# Reading mutations in a nanobody against thioredoxin

The target is thioredoxin, a small redox protein that reduces disulfide bonds in other proteins. The site lies mainly along a helix near its C-terminus, rich in acidic and amide side chains, and extends to a neighbouring strand and nearby loops.

Target sequence: MALIHATQEDFEKIASTNEVVVVDFWATWCGPCRAFGPIFEQVSAKFEDVPFVKVDIDQSPDLASAAAIKAVPTVMVIKRGDVIYRQAGALLPADLEDLVNQAKAYDPSKDDENNKDDEGDSVSE

Starting nanobody sequence: QLQLVESGGGLVQAGGSMRLSCAASRNVIDLVLGWHRQAPGKQRELVAKIGSTSIDYADSVKGRFTISRDNTKNTVYLQMNSLKVEDTAVYYCAAINIIKQETYWGQGTQVTVSS

Structure prediction before any mutation:
């Protein structure tokens, strides 16, 4: 089971030594966080090669500030030290699974540089 | 850019079956594929979705509809059995890139279930 409760010191070590890290920023006063916690834990059991890290924003306020957390729960995914996903709101189990699988497959040098940013696709939006 | 082309829609009697197909213009193995539907005057709703390891269905279609994908053909299918009049809608193929927060839509195919 890859579920970890982390403070700032633990978080930096985990983020620097793992290919993909999934983070749940939460707080004890947050009702939706209570509903999401079991989902986060359930999905963590399916990905033994990916740390699932819970960060209590009240116990680690500097980390929450550095990560620009403005609402809870917030799910963040880090790949090779880069934040590749950050969204407020709880996820259903299948959605969190799909997020982790996409994160493991994600290659920003292939998906972003060659097809979307350089070809002007952003202009059509 | 990703294009999605649906096929297989049409008219069918209640209790009947129909299979929808959706072909993608490029490799979609890393995307979540799915089907949504929109009946007249109603909001578009999820029918079914399929990721690399996940499958999810709307409660209204569980046990009657089956989603599948053929990654070698970049195609997603929706097998619809035991069709009901309330299944009448335009069905849209979707491909979802969660990391980039982008959803690609097909142009839709009409399914009409007559009683």
């Amino acid at each position: 089971m890859a579920l970890i409760h982390a403070t700032q010191e633990d978080f930096e070590k985990i983020a620097s030594t793992n290919e993909v890290v999934v983070v749940d920023f939460w707080a004890t006063w947050c009702g939706p966080c209570r509903a999401f916690g079991p989902i986060f834990e359930q999905v963590s059991a399916k990905f033994e090669d990916v740390p699932f890290v819970k960060v209590d924003i009240d116990q680690s306020p500097d980390l929450a500030s550095a990560a620009a957390i403005k609402a809870v729960p917030t799910v963040m995914v880090i790949k090779r030290g880069d934040v590749i996903y950050r969204q407020a709101g709880a996820l259903l189990p299948a959605d969190l699974e799909d997020l982790v699988n996409q994160a493991k497959a994600y290659d920003p040098s292939k998906d972003d540089e060659n097809n979307k940013d350089d070809e002007g696709d952003s202009v059509s939006e | 850019q990703l294009q999605l082309v649906e096929s297989g829609g049409g008219l069918v009697q209640a209790g009947g079956s129909m299979r929808l197909s959706c072909a993608a213009s490029r490799n979609v193995i890393d995307l979540v594929l799915g089907w949504h539907r929109q009946a007249p005057g109603k909001q578009r709703e999820l029918v079914a979705k399929i990721g690399s390891t996940s499958i999810d269905y709307a409660d209204s279609v569980k046990g009657r509809f089956t989603i599948s994908r053929d990654n070698t053909k970049n195609t997603v299918y929706l097998q619809m059995n035991s069709l009901k009049v309330e299944d009448t809608a335009v069905y849209y193929c979707a491909a979802i890139n969660i990391i980039k927060q982008e959803t690609y839509w097909g142009q839709g195919t009409q399914v009409t279930v007559s009683s």

Every structure and binding outcome here comes from computation, not from experiment. Residues are numbered sequentially along each chain, so the binder's numbers do not follow an antibody scheme. Each design is made from the baseline, meaning the best design so far, and is compared with it.

## Design 1: I98L

Does I98L, in CDR3, leave the binder holding the target more or less tightly than the baseline does?

Neither: predicted binding is about equal. Isoleucine rests against target D98, L99 and Q102, and its backbone hydrogen-bonds to Q102. Leucine keeps all of this, which suggests that the branching of this hydrophobic side chain matters little. The starting design remains the baseline.

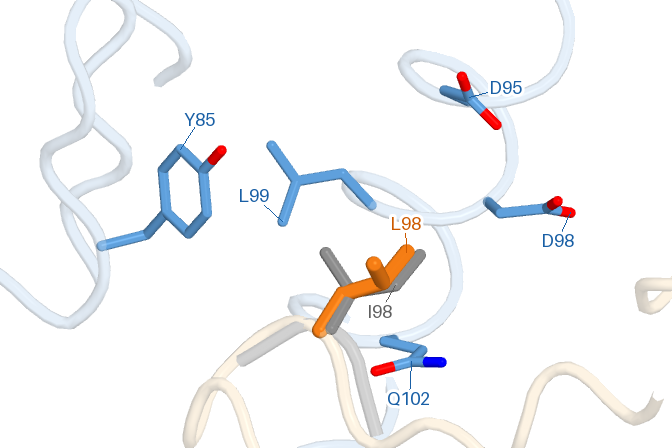
Binder I98L beside target Y85, D95, D98, L99 and Q102, with the old side chain gray, the new one orange and target residues blue. Throughout, dashed lines are the polar contacts of just the one model drawn; a bond that most other predictions lack is treated as absent in the text.

## Design 2: T53N

Is the CDR2 mutation T53N better, worse or the same for binding?

It is predicted to be worse. Binder T53 hydrogen-bonds to N101 on the target helix. Asparagine is also polar, but its different reach may not suit that bond. The variant cannot be placed reliably on the target, so its contacts are unknown, and threonine stays.

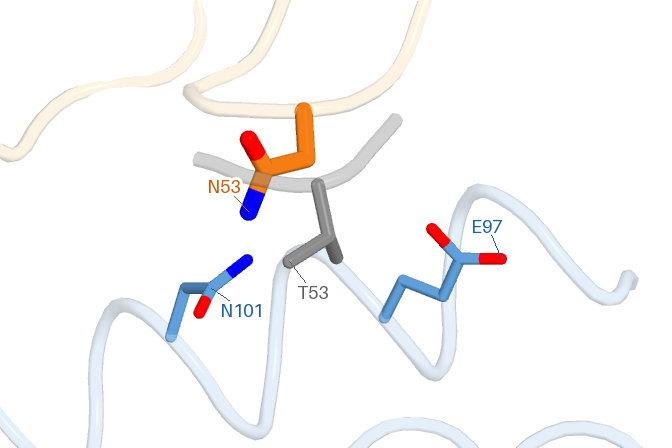
Binder T53N with target E97 and N101.

## Design 3: S54W

Which binds more strongly, the baseline or a design carrying S54W in CDR2?

The baseline does, by a large predicted margin. Binder S54 forms a hydrogen bond with target D98, while the tryptophan variant has no dependable modelled position. A bulky indole probably does not fit where a small hydroxyl approaches the helix so closely.

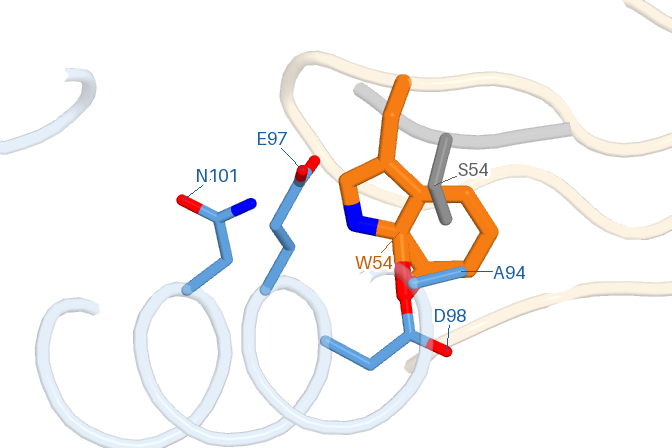
Binder S54W with target A94, E97, D98 and N101.

## Design 4: G51E and N97L

What do G51E in CDR2 and N97L in CDR3 together do to complex formation?

They are predicted to disfavour it strongly, and neither is kept. Binder G51 only grazes target D98, as binder N97 does target Q102, and the variant's placement is uncertain. A glutamate near an acidic helix could bring crowding and repulsion, but this pair cannot show which mutation does the damage.

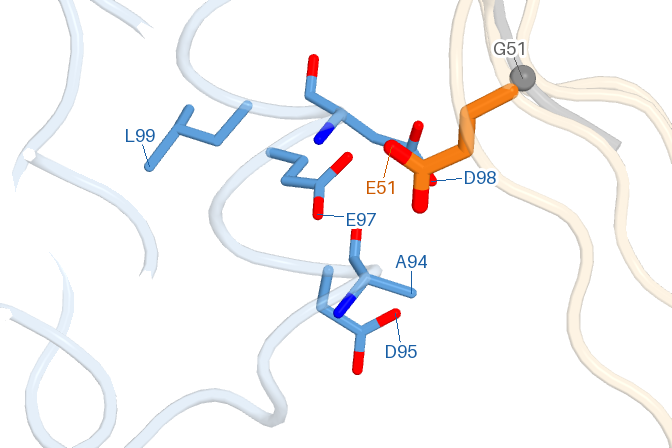
Binder G51E, laid onto the earlier design's pose, with target A94, D95, E97, D98 and L99.

## Design 5: S52G

What binding outcome is expected from S52G in CDR2?

Binding is expected to be impaired, so the baseline stands. Binder S52 hydrogen-bonds to target N101. Glycine has no side chain to offer that residue and may also loosen the loop, though no trustworthy model of the complex is available to confirm either idea.

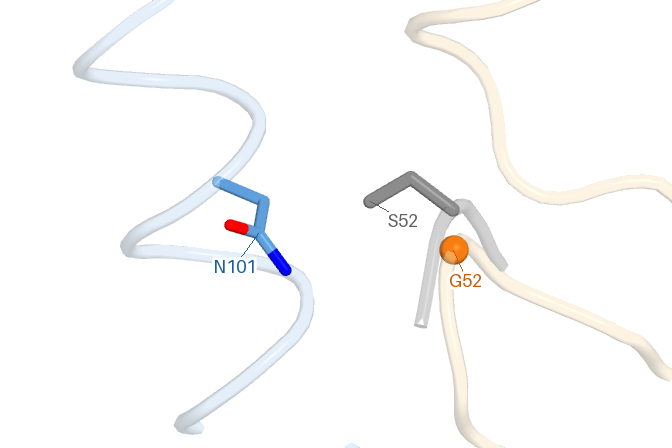
Binder S52G with target N101.

## Design 6: N97Q

Could N97Q, in CDR3, raise the binder's affinity?

No, predicted binding falls sharply, and asparagine stays. Binder N97 makes only marginal contact with target Q102, and the glutamine variant yields no convincing bound arrangement. The contacts do not explain why one extra methylene group costs so much.

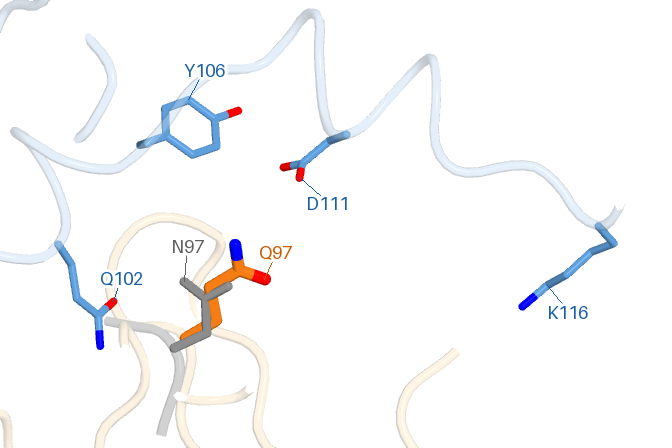
Binder N97Q with target Q102, Y106, D111 and K116.

## Design 7: I99Y and Q101N

With the CDR3 mutations I99Y and Q101N, does the nanobody bind better or worse than the baseline?

The prediction is far worse, and both are dropped. Binder I99 nestles among target I84, Q102, A103 and Y106, while binder Q101 lies against Q87 on the target strand and hydrogen-bonds to it. The new contacts are unresolved. Tyrosine may be too large and asparagine too short, but their effects cannot be separated.

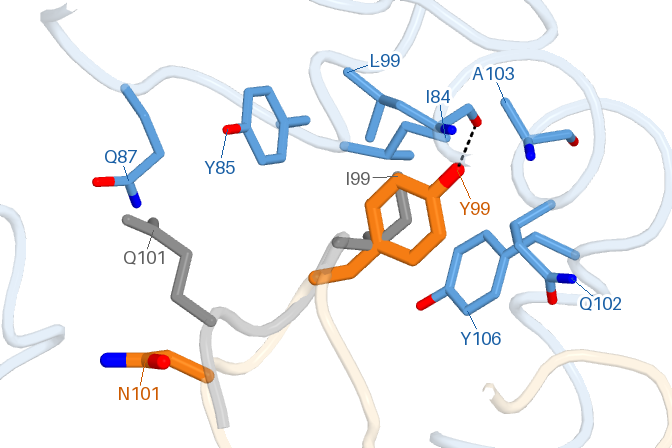
Binder I99Y and Q101N with target I84, Q87, Q102, A103, Y106 and their neighbours.

## Design 8: T53H

Is a design with T53H in CDR2 better than, worse than or level with the baseline?

It is computed to be far worse. The mutation removes the threonine hydroxyl that bonds to target N101, and the variant cannot be positioned with confidence. Since asparagine also loses here, the position seems to suit a compact hydroxyl side chain, and T53 is retained.

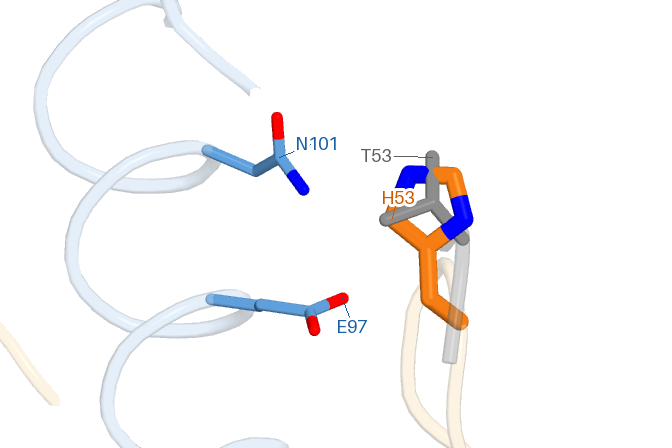
Binder T53H with target E97 and N101.

## Design 9: D30F

How does D30F, in CDR1, rank against the baseline?

The baseline is predicted to bind much more strongly. Binder D30 sits against target A105 and hydrogen-bonds through its backbone to target Q102. Phenylalanine could in principle keep a backbone bond, but its ring may displace the loop. With no reliable structure for the variant, that remains an inference.

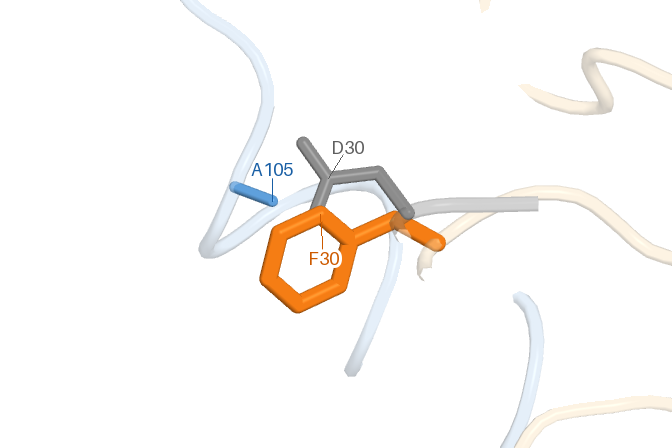
Binder D30F with target A105.

## Design 10: S54T

How does S54T, in CDR2, affect complex formation?

Complex formation is predicted to be favoured. Threonine keeps serine's hydrogen bond to target D98 and adds packing against target A94, E97 and D98. Its extra methyl group seems to fill a small space that tryptophan would overfill. The gain comes despite the loss of the backbone bond from binder I99 to target Q102, and S54T joins the baseline.

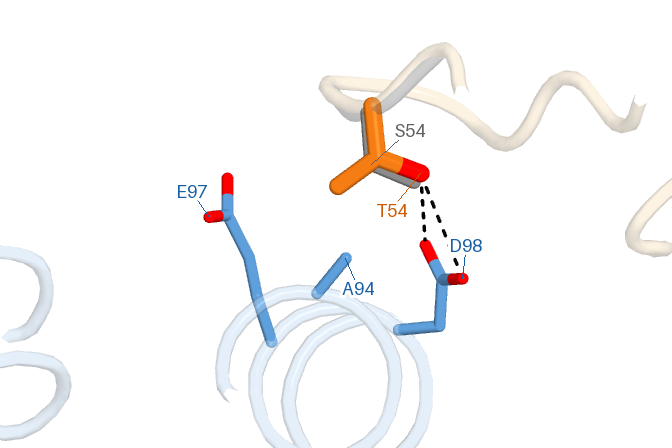
Binder S54T with target A94, E97 and D98.

## Design 11: I99T

What is expected of I99T, in CDR3, relative to this new baseline?

Binding is expected to be severely impaired, so isoleucine stays. Binder I99 occupies a largely nonpolar patch formed by target I84, Q102, A103 and Y106. The variant's contacts cannot be established, but a smaller side chain bearing a hydroxyl is probably a poor match for that surface.

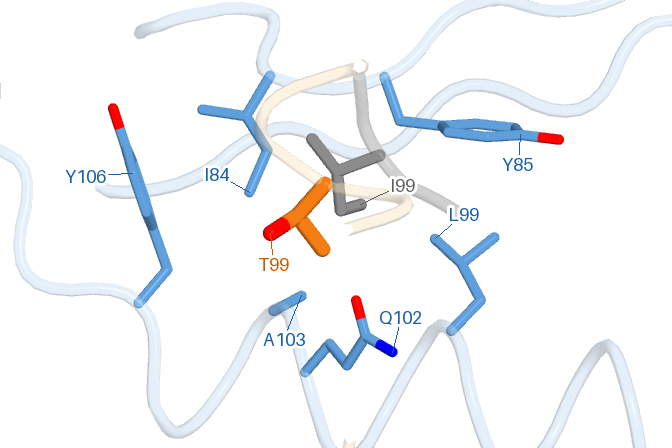
Binder I99T with target I84, Y85, L99, Q102, A103 and Y106.

## Design 12: I99V

Could I99V, at the same binder position, strengthen binding?

No, it is predicted to reduce binding and is not kept. Valine still touches target I84, Q102, A103 and Y106, and even restores the backbone bond to Q102. Being one carbon smaller, it probably fills the patch less completely, while staying nonpolar may explain why it costs less than threonine.

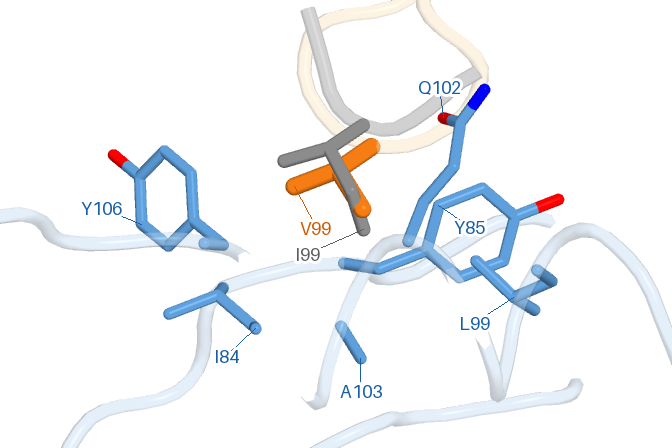
Binder I99V with target I84, Y85, L99, Q102, A103 and Y106.

## Design 13: K49Q

Does K49Q, in CDR2, leave the binder holding its target better or worse?

Worse, according to the prediction. In the baseline, binder K49 forms salt bridges with target D95 and D98. Neutral glutamine only brushes D95, and the binder shifts on the target. Binder I99 regains its backbone bond to target Q102, which apparently does not make up for the lost charge pairing. Lysine stays.

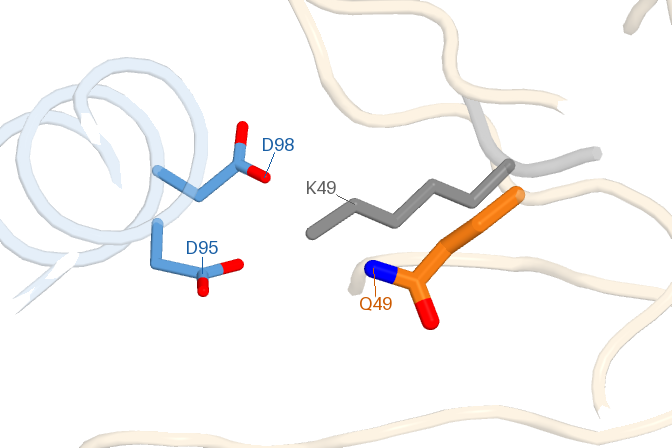
Binder K49Q with target D95 and D98.

## Design 14: D30W and T54N

Is binding better, worse or the same with D30W in CDR1 and T54N in CDR2?

It is predicted to be far worse, leaving the baseline unchanged. Binder D30 contacts target Q102 and A105, and binder T54 fits against target A94, E97 and D98, hydrogen-bonding to the last. How the variant sits is unclear. The D30F result makes tryptophan suspect, but asparagine could also spoil threonine's fit.

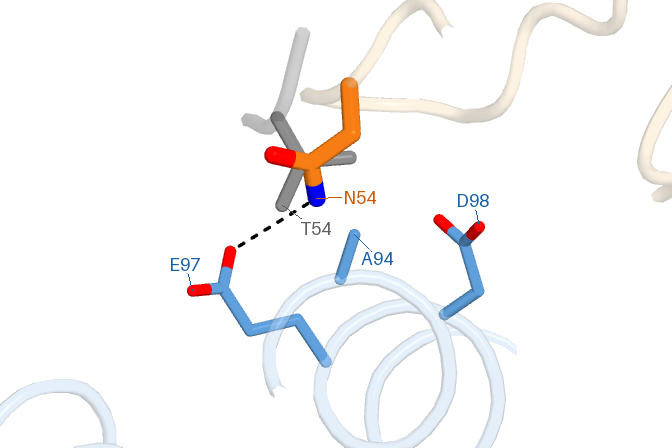
Binder T54N with target A94, E97 and D98.

## Design 15: I99E

Which is the stronger binder, the I99E variant in CDR3 or the baseline?

The baseline is modelled as far stronger. Glutamate replaces the hydrocarbon that lies against target I84, Q102, A103 and Y106, and no credible bound structure emerges. Burying a charge there is probably costly, in keeping with the result for polar threonine.

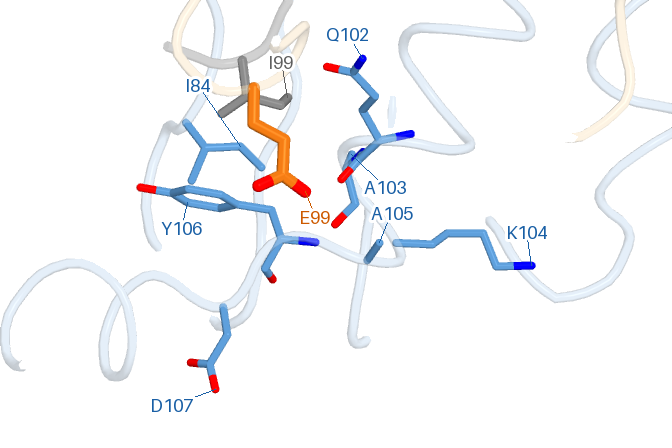
Binder I99E, laid onto the earlier design's pose, with target I84 and Q102 through D107.

## Design 16: S52T

What effect does S52T, in CDR2, have on complex formation?

It is predicted to leave complex formation about the same. Serine's hydrogen bond to target N101 gives way to threonine packing against that residue, and the binder's position shifts. One kind of contact may roughly pay for the other. The mutation is not carried forward.

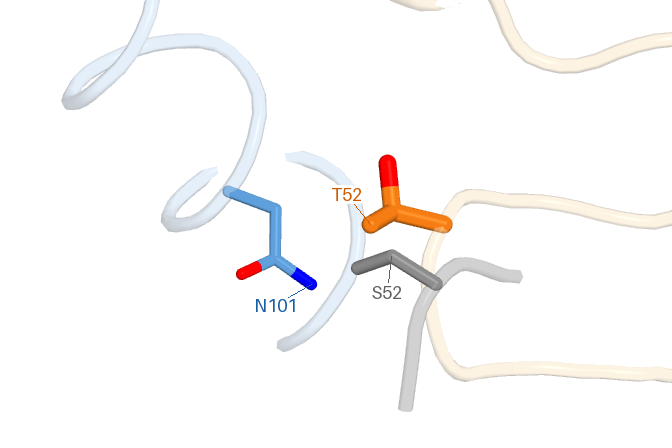
Binder S52T with target N101.

## Design 17: S52K

What binding outcome is expected from S52K, at the same binder position?

Binding is expected to improve greatly, and S52K enters the baseline. Lysine lies against target N101 in place of serine's hydrogen bond. Threonine makes the same trade without a gain, so these contacts alone do not explain the result. The positive charge may complement the acidic helix at a distance, although binder K52 forms no modelled salt bridge.

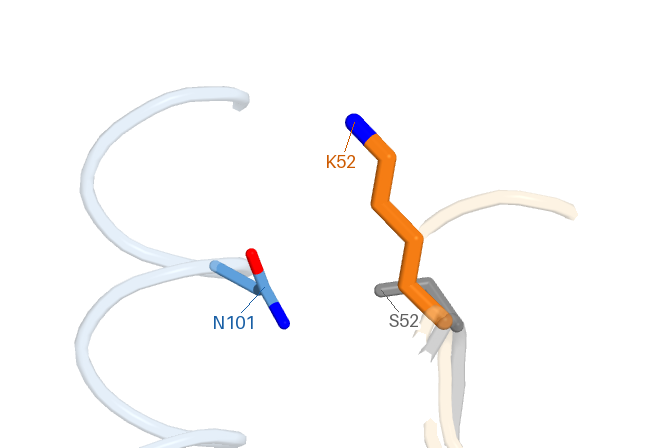
Binder S52K with target N101.

## Design 18: D56Q and I98M

Could D56Q in CDR2 and I98M in CDR3 together raise affinity?

Yes, predicted binding improves, and both join the baseline. Binder D56 scarcely reaches target A94, whereas Q56 packs against it and hydrogen-bonds to target D95. Removing a negative charge here may also help. Binder M98 keeps isoleucine's contacts with target D98, L99 and Q102, backbone bond included, but loses the contact with target Y85 seen in the preceding baseline. Neither mutation is tested alone, so the credit belongs to the pair.

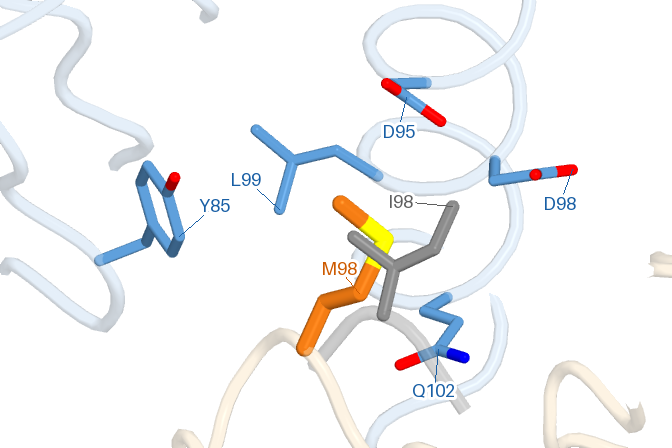
Binder I98M with target Y85, D95, D98, L99 and Q102.

## Design 19: N97F

Does N97F, in CDR3, leave the binder with a stronger or a weaker hold on the target than the baseline has?

Neither: computed binding is about level, so the baseline stands. Where asparagine only skims target Q102, phenylalanine rests against target Y106. Binder M98 also gains contact with target D95, and binder I99 gains a backbone bond to target Q102. Added contacts therefore need not mean stronger predicted binding, and they leave unexplained why this position accepts phenylalanine but not glutamine.

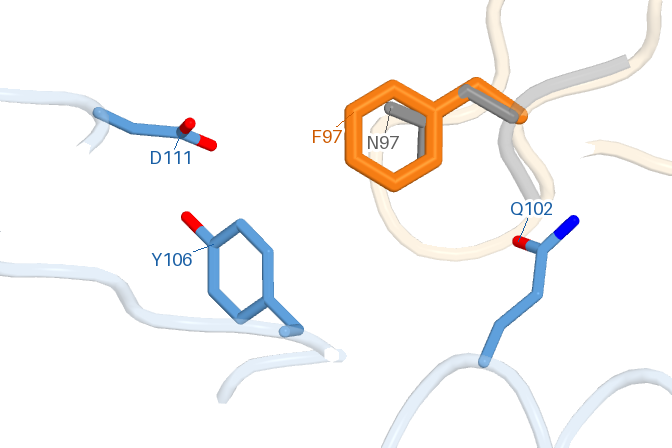
Binder N97F with target Q102, Y106 and D111.

## The best design overall

Design 18 ranks highest, carrying S52K, S54T, D56Q and I98M. It is predicted to bind far better than the starting nanobody, and its interface is modelled with confidence.

Final sequence: QLQLVESGGGLVQAGGSMRLSCAASRNVIDLVLGWHRQAPGKQRELVAKIGKTTIQYADSVKGRFTISRDNTKNTVYLQMNSLKVEDTAVYYCAAINMIKQETYWGQGTQVTVSS

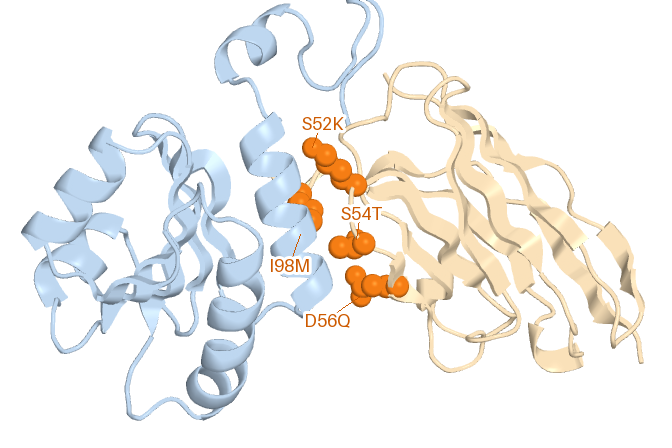
The whole final complex, with the target pale blue, the binder pale orange and the side chains that differ from the start as orange spheres.

## What this target wants from a binder

Along the acidic part of the target helix, the predictions favour a CDR2 that offers positive charge and hydrogen bonds. Binder K49 pairs with target D95, and lysine is the best residue tried at binder position 52, beside target N101. Compact threonines suit binder positions 53 and 54, where T53 bonds to target E97 and N101, and T54 combines packing with a bond to target D98. Binder Q56 reaches target A94 and D95, though it is favoured only as part of a pair with M98.

In CDR3, the predictions favour nonpolar side chains at binder positions 98 and 99. Position 98 accommodates isoleucine, leucine or, in that pair, methionine. Position 99 is stricter, preferring isoleucine even to valine against target I84, A103 and Y106. Around these, the backbones of binder D30, I96 and M98 bond to target Q102. Binder Q101 bonds to target Q87, and binder K100 forms a salt bridge with target D111, though neither contact is tested in isolation.

The predictions argue against large aromatic residues at binder positions 30 and 54, losing the charge at 49, glycine at 52, asparagine or histidine at 53, glutamine at 97, and smaller, polar or charged residues at 99.